Our target is a stress-response A/B barrel domain-containing protein from Planctomycetia: MIEHTVTFRLKPNLKPEVANDFLQVASELANIQGVREFAIRRQVSPKCAHAFGITMKFASQAEYDHYSSHPLHEAFVKNYWLTHVEDFQEADFQPLEARNRT

And here is our starting design, an 80-residue minibinder: QRAERPFTPEEEALKRALESMEDPTQRRLLLSYLESLRSRSPEARRRALRMYAEFFAEVAERPGGSLSPEAREFRDRHAQ

Folding the sequences together gives this model.
């Protein structure tokens, strides 16, 4: 199980309708095969300037790789991520191995 | 643990092209995205090179748009 997380903030001068469109299109990434537990959330910590977080899970590296190379993901990155985001921080996680069997 | 893969010569050329951009906010974002690709599949990384080349082509097509020599060279090598 891999959890893919990104916290980010949008460019400060985006019109509200553009920002809403970004979030709506980002939510469509949940439809890519292998994406599980997709969520977009608002940051509530005053310690981080990234107003939003996107999280999702994959059962395997192969499903994560499929997501990363998917045409919908590529189109979102080109048309939305690289043009609407001010900055971001990616963090990917696996369960902390606490036992030799589940 | 998953080790990040080193940049290919093509990705190093892209990095130089991005580092030559004048807009510091756009430069930082595009370099951050390139760094995030180091853990991705070879296919995802190759598709990203074409995406960056398209980005440079779009910049150059704007009225008054210009590219650094590095960005122009990258676009020309990876444009279809």
């Amino acid at each position: 199980m891999i959890e893919h997380t990104v916290t980010f903030r949008l460019k400060p001068n985006l019109k509200p309708e553009v920002a809403n469109d970004f979030l709506q299109v980002a939510s469509e990434l949940a439809n890519i095969q292998g994406v599980r537990e997709f969520a977009i959330r608002r940051q509530v910590s005053p310690k981080c300037a990234h107003a939003f977080g996107i999280t999702m899970k994959f059962a395997s590296q192969a499903e994560y790789d499929h997501y990363s190379s998917h045409p919908l993901h590529e189109a979102f990155v080109k048309n939305y991520w690289l043009t609407h985001v001010e900055d971001f921080q990616e963090a990917d996680f696996q369960p902390l191995e606490a036992r030799n069997r589940t | 643990q998953r080790a990040e893969r080193p940049f290919t010569p093509e990705e190093e050329a892209l990095k130089r092209a991005l580092e030559s951009m004048e807009d510091p906010t756009q430069r930082r974002l595009l370099l951050s995205y390139l760094e995030s690709l180091r853990s991705r599949s070879p296919e995802a990384r190759r598709r990203a090179l074409r995406m960056y080349a398209e980005f440079f082509a779009e910049v150059a097509e704007r009225p008054g748009g210009s590219l650094s020599p590095e960005a122009r060279e990258f676009r020309d090598r990876h444009a279809q």

Let's walk across the site. From binder helix 2, L29, L30, S32 and Y33 cover a hydrophobic patch made of target V77, L82, V85 and F88, and M51 joins them from helix 3. Salt bridges lie around it: binder R28 with target E86, binder R40 with target E90, binder R47 with target E74, and binder E54 and E58 with target K78.

Every structure and binding outcome here is predicted, with nothing measured. Each mutant changes the best binder so far, which I'll call the baseline.

We begin with Y52->F, in helix 3. The prediction, in summary: a roughly neutral change. The tyrosine has no consistent target partner, and phenylalanine only grazes target L82. A few contacts shift elsewhere, but we keep the starting design.

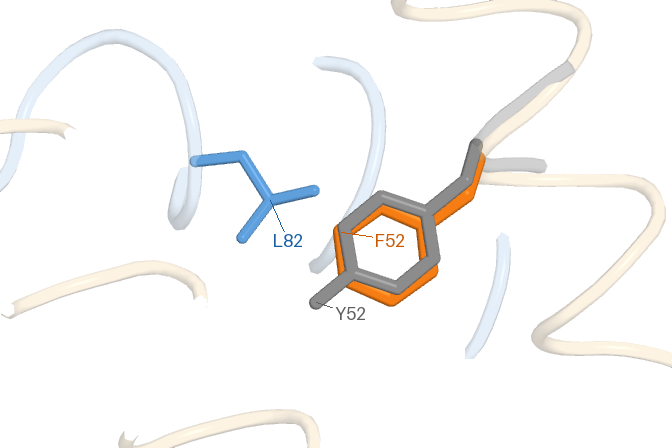
Y52->F beside target L82, with the old side chain gray, the new one orange and the target blue. These views use one predicted model apiece and draw its polar contacts as dashes; some don't hold up in repeat predictions, and the text doesn't count them.

Next is A44->H, also in helix 3, and predicted affinity goes down. Alanine rests against target S68, while the histidine mutant cannot be placed reliably. Perhaps a ring is too bulky for that close approach.

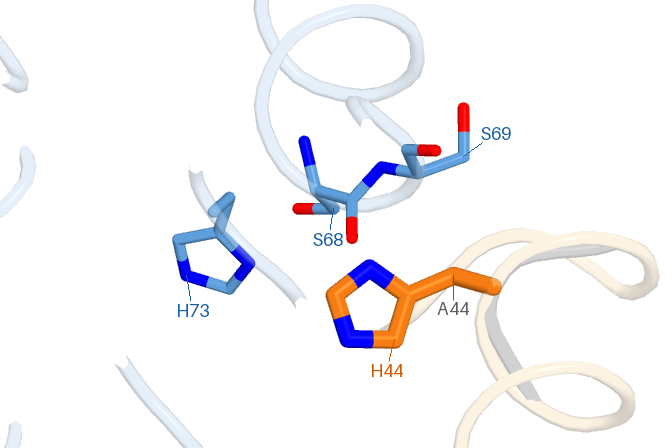
A44->H overlaid on the baseline pose, near target S68, S69 and H73.

The mutant combining T25->F and R47->N is expected to lose affinity. In helix 2, T25 only brushes target E86, but in helix 3, R47 has a salt bridge to target E74 that neutral asparagine cannot form. No dependable pose emerges, and either substitution could be responsible.

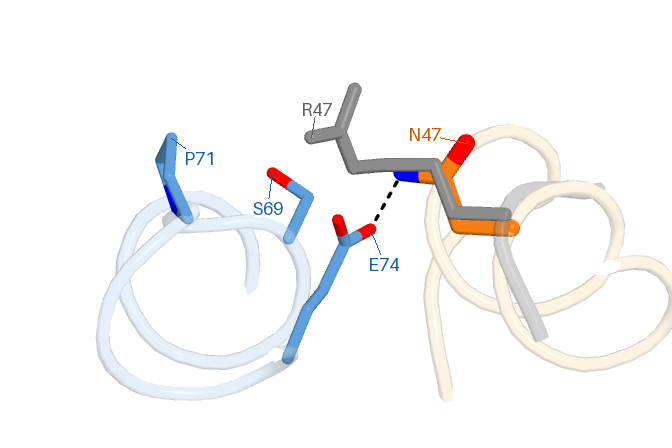
R47->N with target S69, P71 and E74.

With R47->F alone, modeling suggests that the binder loses affinity. Its placement is uncertain, but phenylalanine, like asparagine, has no positive charge to offer target E74, so I suspect that pairing matters.

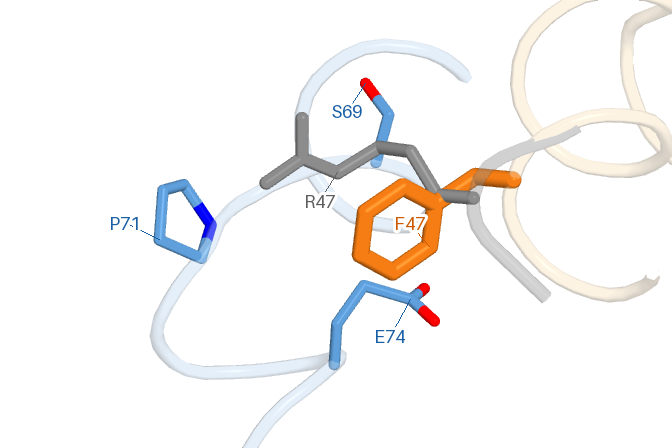
R47->F with target S69, P71 and E74.

If we make T25->S and L30->F, both in helix 2, the design is predicted to bind more strongly. Serine hydrogen-bonds to target E86, which threonine hardly reached, and phenylalanine takes over leucine's packing against target L82. Hydrogen bonds to target S68 and the L82 backbone disappear elsewhere. We can't divide the credit, and both substitutions enter the baseline.

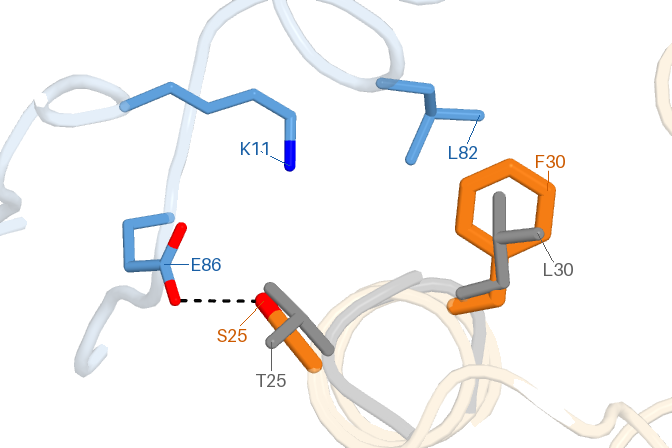
T25->S and L30->F with target K11, L82 and E86.

Now M51->E, in helix 3. The computed verdict is a large setback. Methionine lies against target V77, K78 and L82. The mutant has no trustworthy pose, but burying a carboxylate in that greasy spot is probably costly, even with a lysine nearby.

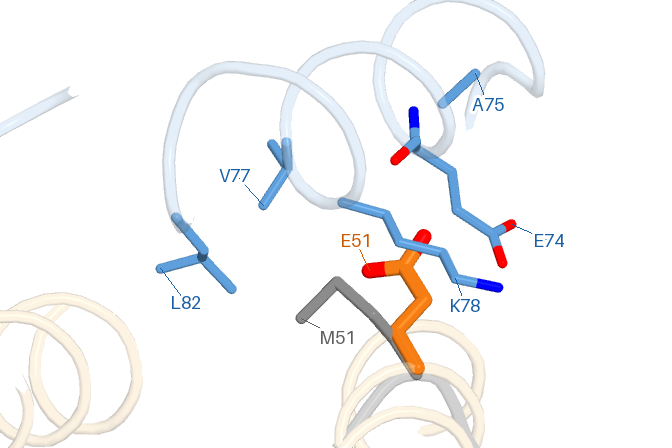
M51->E overlaid on the baseline pose, among target E74, A75, V77, K78 and L82.

For S36->K with M51->R, predicted affinity falls sharply. S36, in helix 2, just skims target E90, so lysine might seem a natural partner. Arginine, however, brings charge to methionine's hydrophobic seat. That may be the trouble, though the two changes come together and the complex is unresolved.

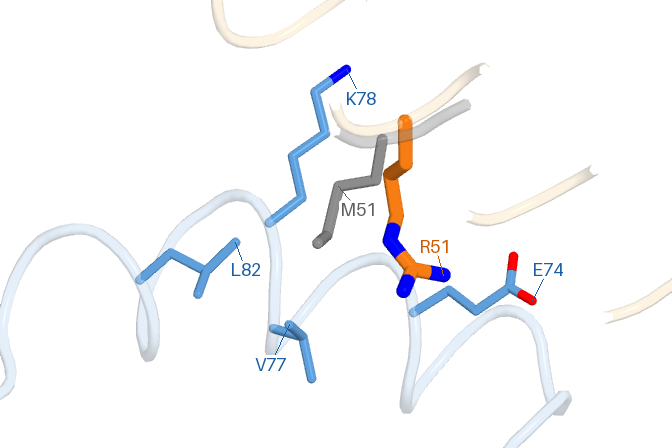
M51->R with target E74, V77, K78 and L82.

The S25->Y mutant is expected to lose a great deal of affinity. Serine hydrogen-bonds to target E86. Tyrosine also has a hydroxyl, but holds it much farther out, plausibly overshooting that partner. We have no firm pose to check.

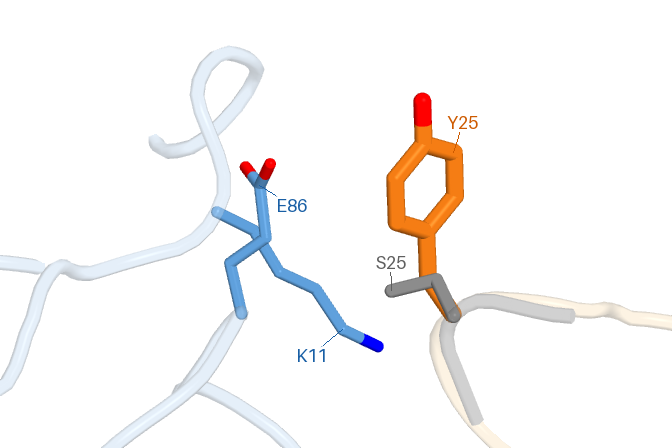
S25->Y with target K11 and E86.

With R2->K and Y33->F, modeling suggests a steep loss of affinity. Loop residue R2 has no stable contact in this baseline, whereas Y33 leans on target V77 and L82. Both substitutions are conservative, yet the binder no longer docks convincingly, and the contacts don't tell us why.

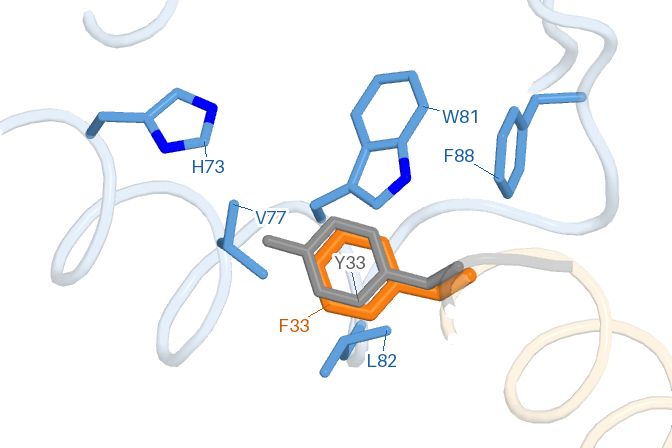
Y33->F with target H73, V77, W81, L82 and F88.

If we introduce R40->E, in the loop after helix 2, predicted binding becomes much weaker. Arginine forms a salt bridge with target E90. The new geometry is uncertain, but reversing the charge presumably turns attraction into repulsion.

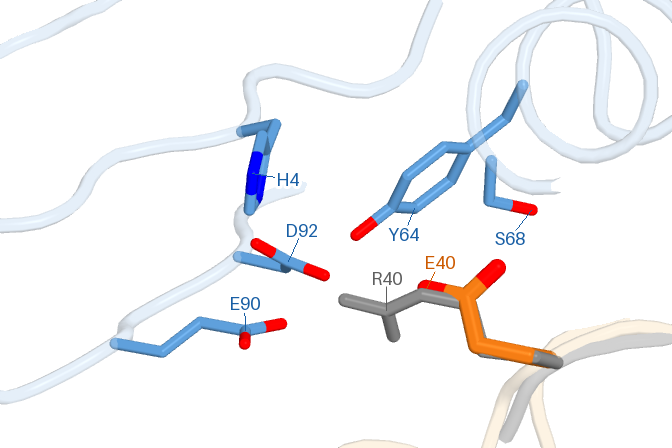
R40->E overlaid on the baseline pose, near target H4, Y64, S68, E90 and D92.

Take L29->W together with S41->W: in short, a major predicted setback. L29 nestles among target L82, V85 and F88, and loop residue S41 touches target D65. No clear pose remains. Either tryptophan could be too large for the space it inherits.

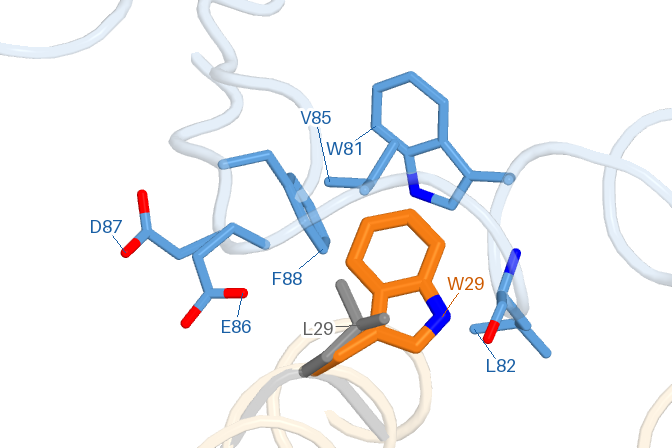
L29->W overlaid on the baseline pose, near target L82, V85 and F88.

Pair L29->W with M51->Y instead, and predicted affinity drops a long way. Leucine and methionine both meet target L82, and broad, rigid rings may crowd that shared surface. Neither substitution is isolated here, and the modeled arrangement is unreliable.

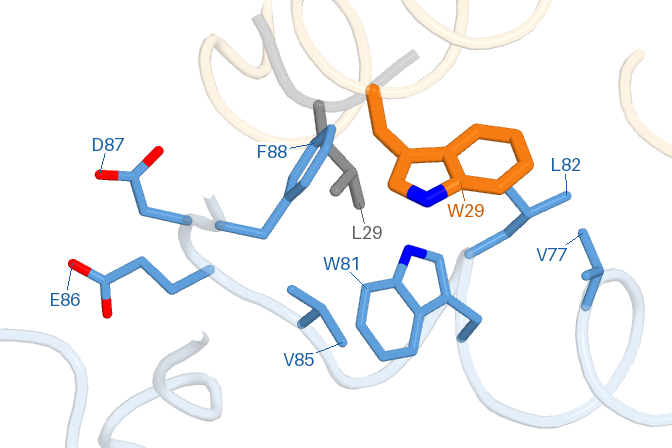
L29->W with target V77, L82, V85 and F88.

The R77->F mutant, changed in helix 4, is expected to gain affinity. Neither arginine nor phenylalanine holds a lasting contact with the target, so the interface offers no explanation. An effect on the binder's own fold is conceivable. We carry F77 forward.

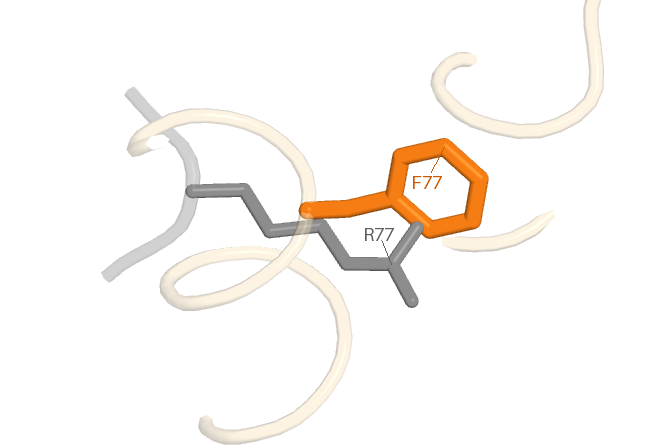
R77->F, with no target residue near enough to draw.

Upon M51->Q, modeling suggests that the binder loses much of its affinity. Glutamine still touches target K78, and it packs against target E74 and hydrogen-bonds to its backbone. But methionine's contacts with target V77 and L82 are gone. Apparently a hydrogen bond cannot replace that hydrophobic cover.

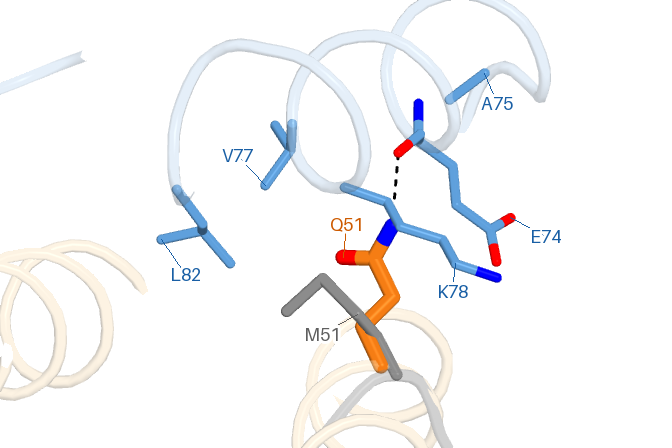
M51->Q with target E74, A75, V77, K78 and L82.

If we make R40->K, the design is predicted to bind far more strongly. Lysine preserves the salt bridge to target E90 and also packs against target Y64, which arginine doesn't do in this baseline. Recalling the glutamate mutant, I infer that positive charge matters and that the slimmer side chain fits better. K40 joins the baseline.

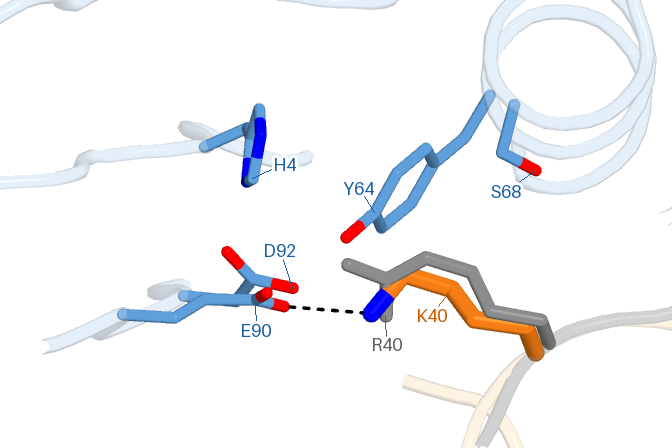
R40->K with target H4, Y64, S68, E90 and D92.

For A44->E with E54->D, both in helix 3, the computed summary is a severe setback. A44 now sits against target S68 and S69, and E54 pairs with target K78. Glutamate may crowd the serines, or the shorter aspartate may miss the lysine; without a credible pose, both remain guesses.

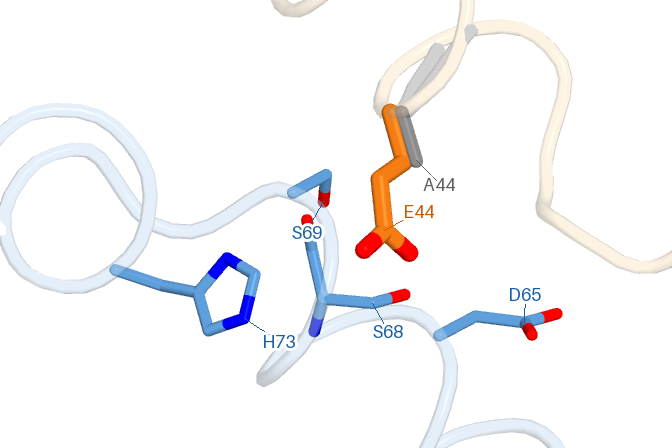
A44->E overlaid on the baseline pose, near target D65, S68, S69 and H73.

Predicted affinity for the A44->L mutant goes far down. Leucine keeps alanine's contact with target S68 but gives up S69. Binder R47 also lets go of target S69, and binder M51 of target V77, as though the larger side chain levers helix 3 away.

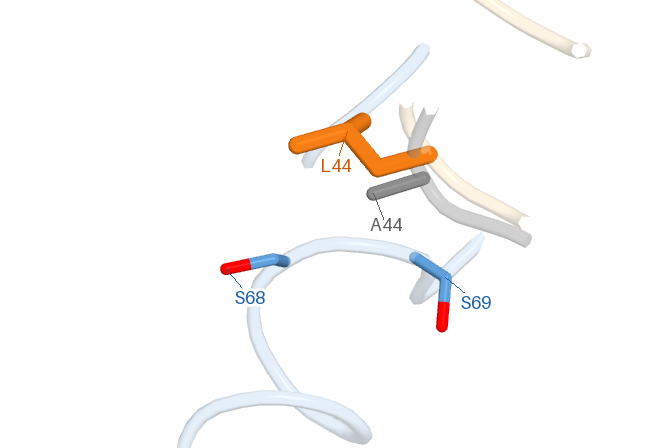
A44->L with target S68 and S69.

On the present baseline, the A44->H mutant is expected to lose affinity. Histidine packs against target S68 and hydrogen-bonds to it, backbone included, but loses alanine's contact with target S69. That bonding may explain why it suffers less than leucine.

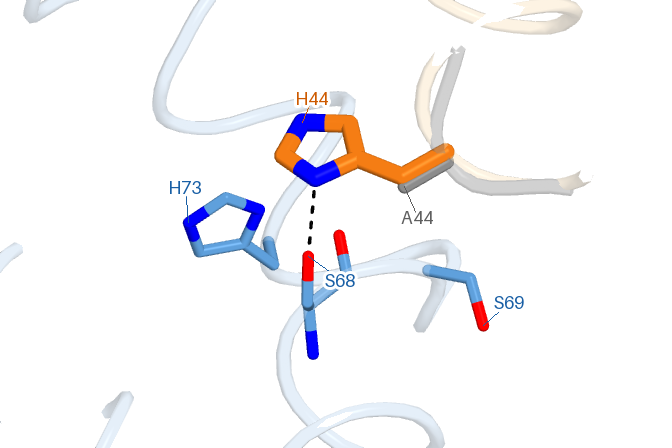
A44->H with target S68, S69 and H73.

With L29->F, modeling suggests a large loss of affinity. Leucine fits against target L82, V85 and F88, whereas the phenylalanine mutant finds no convincing placement. Both side chains are hydrophobic, so shape is the likely issue.

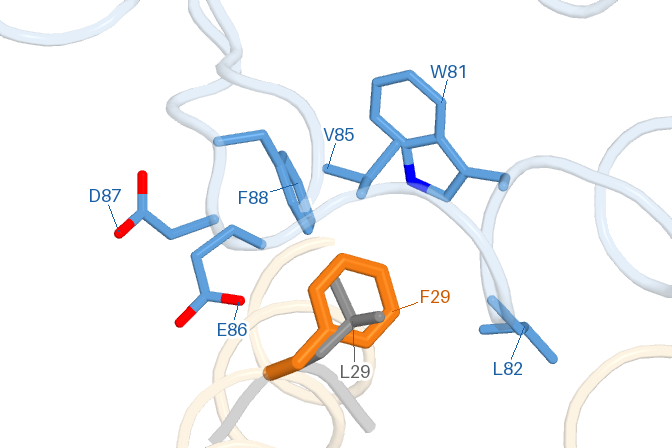
L29->F with target L82, V85 and F88.

So our best design carries T25->S, L30->F, R40->K and R77->F, and is predicted to bind far better than the start, with a confidently modeled interface: QRAERPFTPEEEALKRALESMEDPSQRRLFLSYLESLRSKSPEARRRALRMYAEFFAEVAERPGGSLSPEAREFRDFHAQ

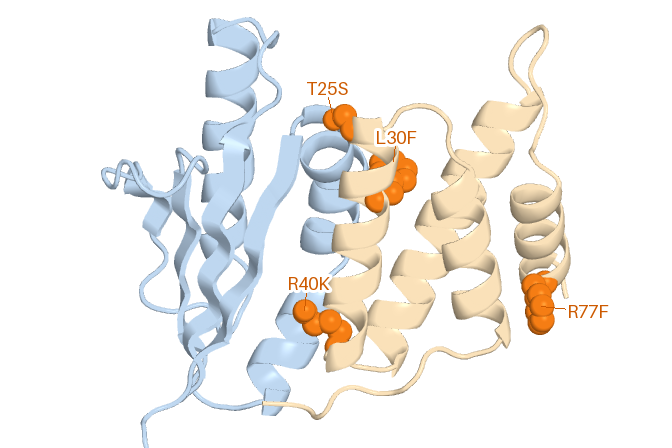
The final complex, with the target pale blue, the binder pale orange and the changed side chains as orange spheres.

What does this target want from a binder? The predictions favor well-fitted hydrophobic cover around target L82: leucine at binder position 29, methionine at 51, and F30 and Y33 alongside. They favor small residues where the approach seems tight, with alanine at 44 against target S68 and S69, and serine at 25 hydrogen-bonding to target K11 and E86. Remember that the gain from S25 and F30 is seen only as a pair.

Around that center, they favor complementary charges, above all lysine at 40 against target E90 and Y64, with binder R47 facing target E74 and binder E54 facing target K78. Binder F77 is favored too, for reasons the contacts don't reveal.

They disfavor aromatic rings at 25 and 29, larger side chains at 44, polar or charged ones at 51, an acid at 40, and removing the charge at 47. And as positions 44 and 51 suggest, a new hydrogen bond can be a poor trade for packing you already have.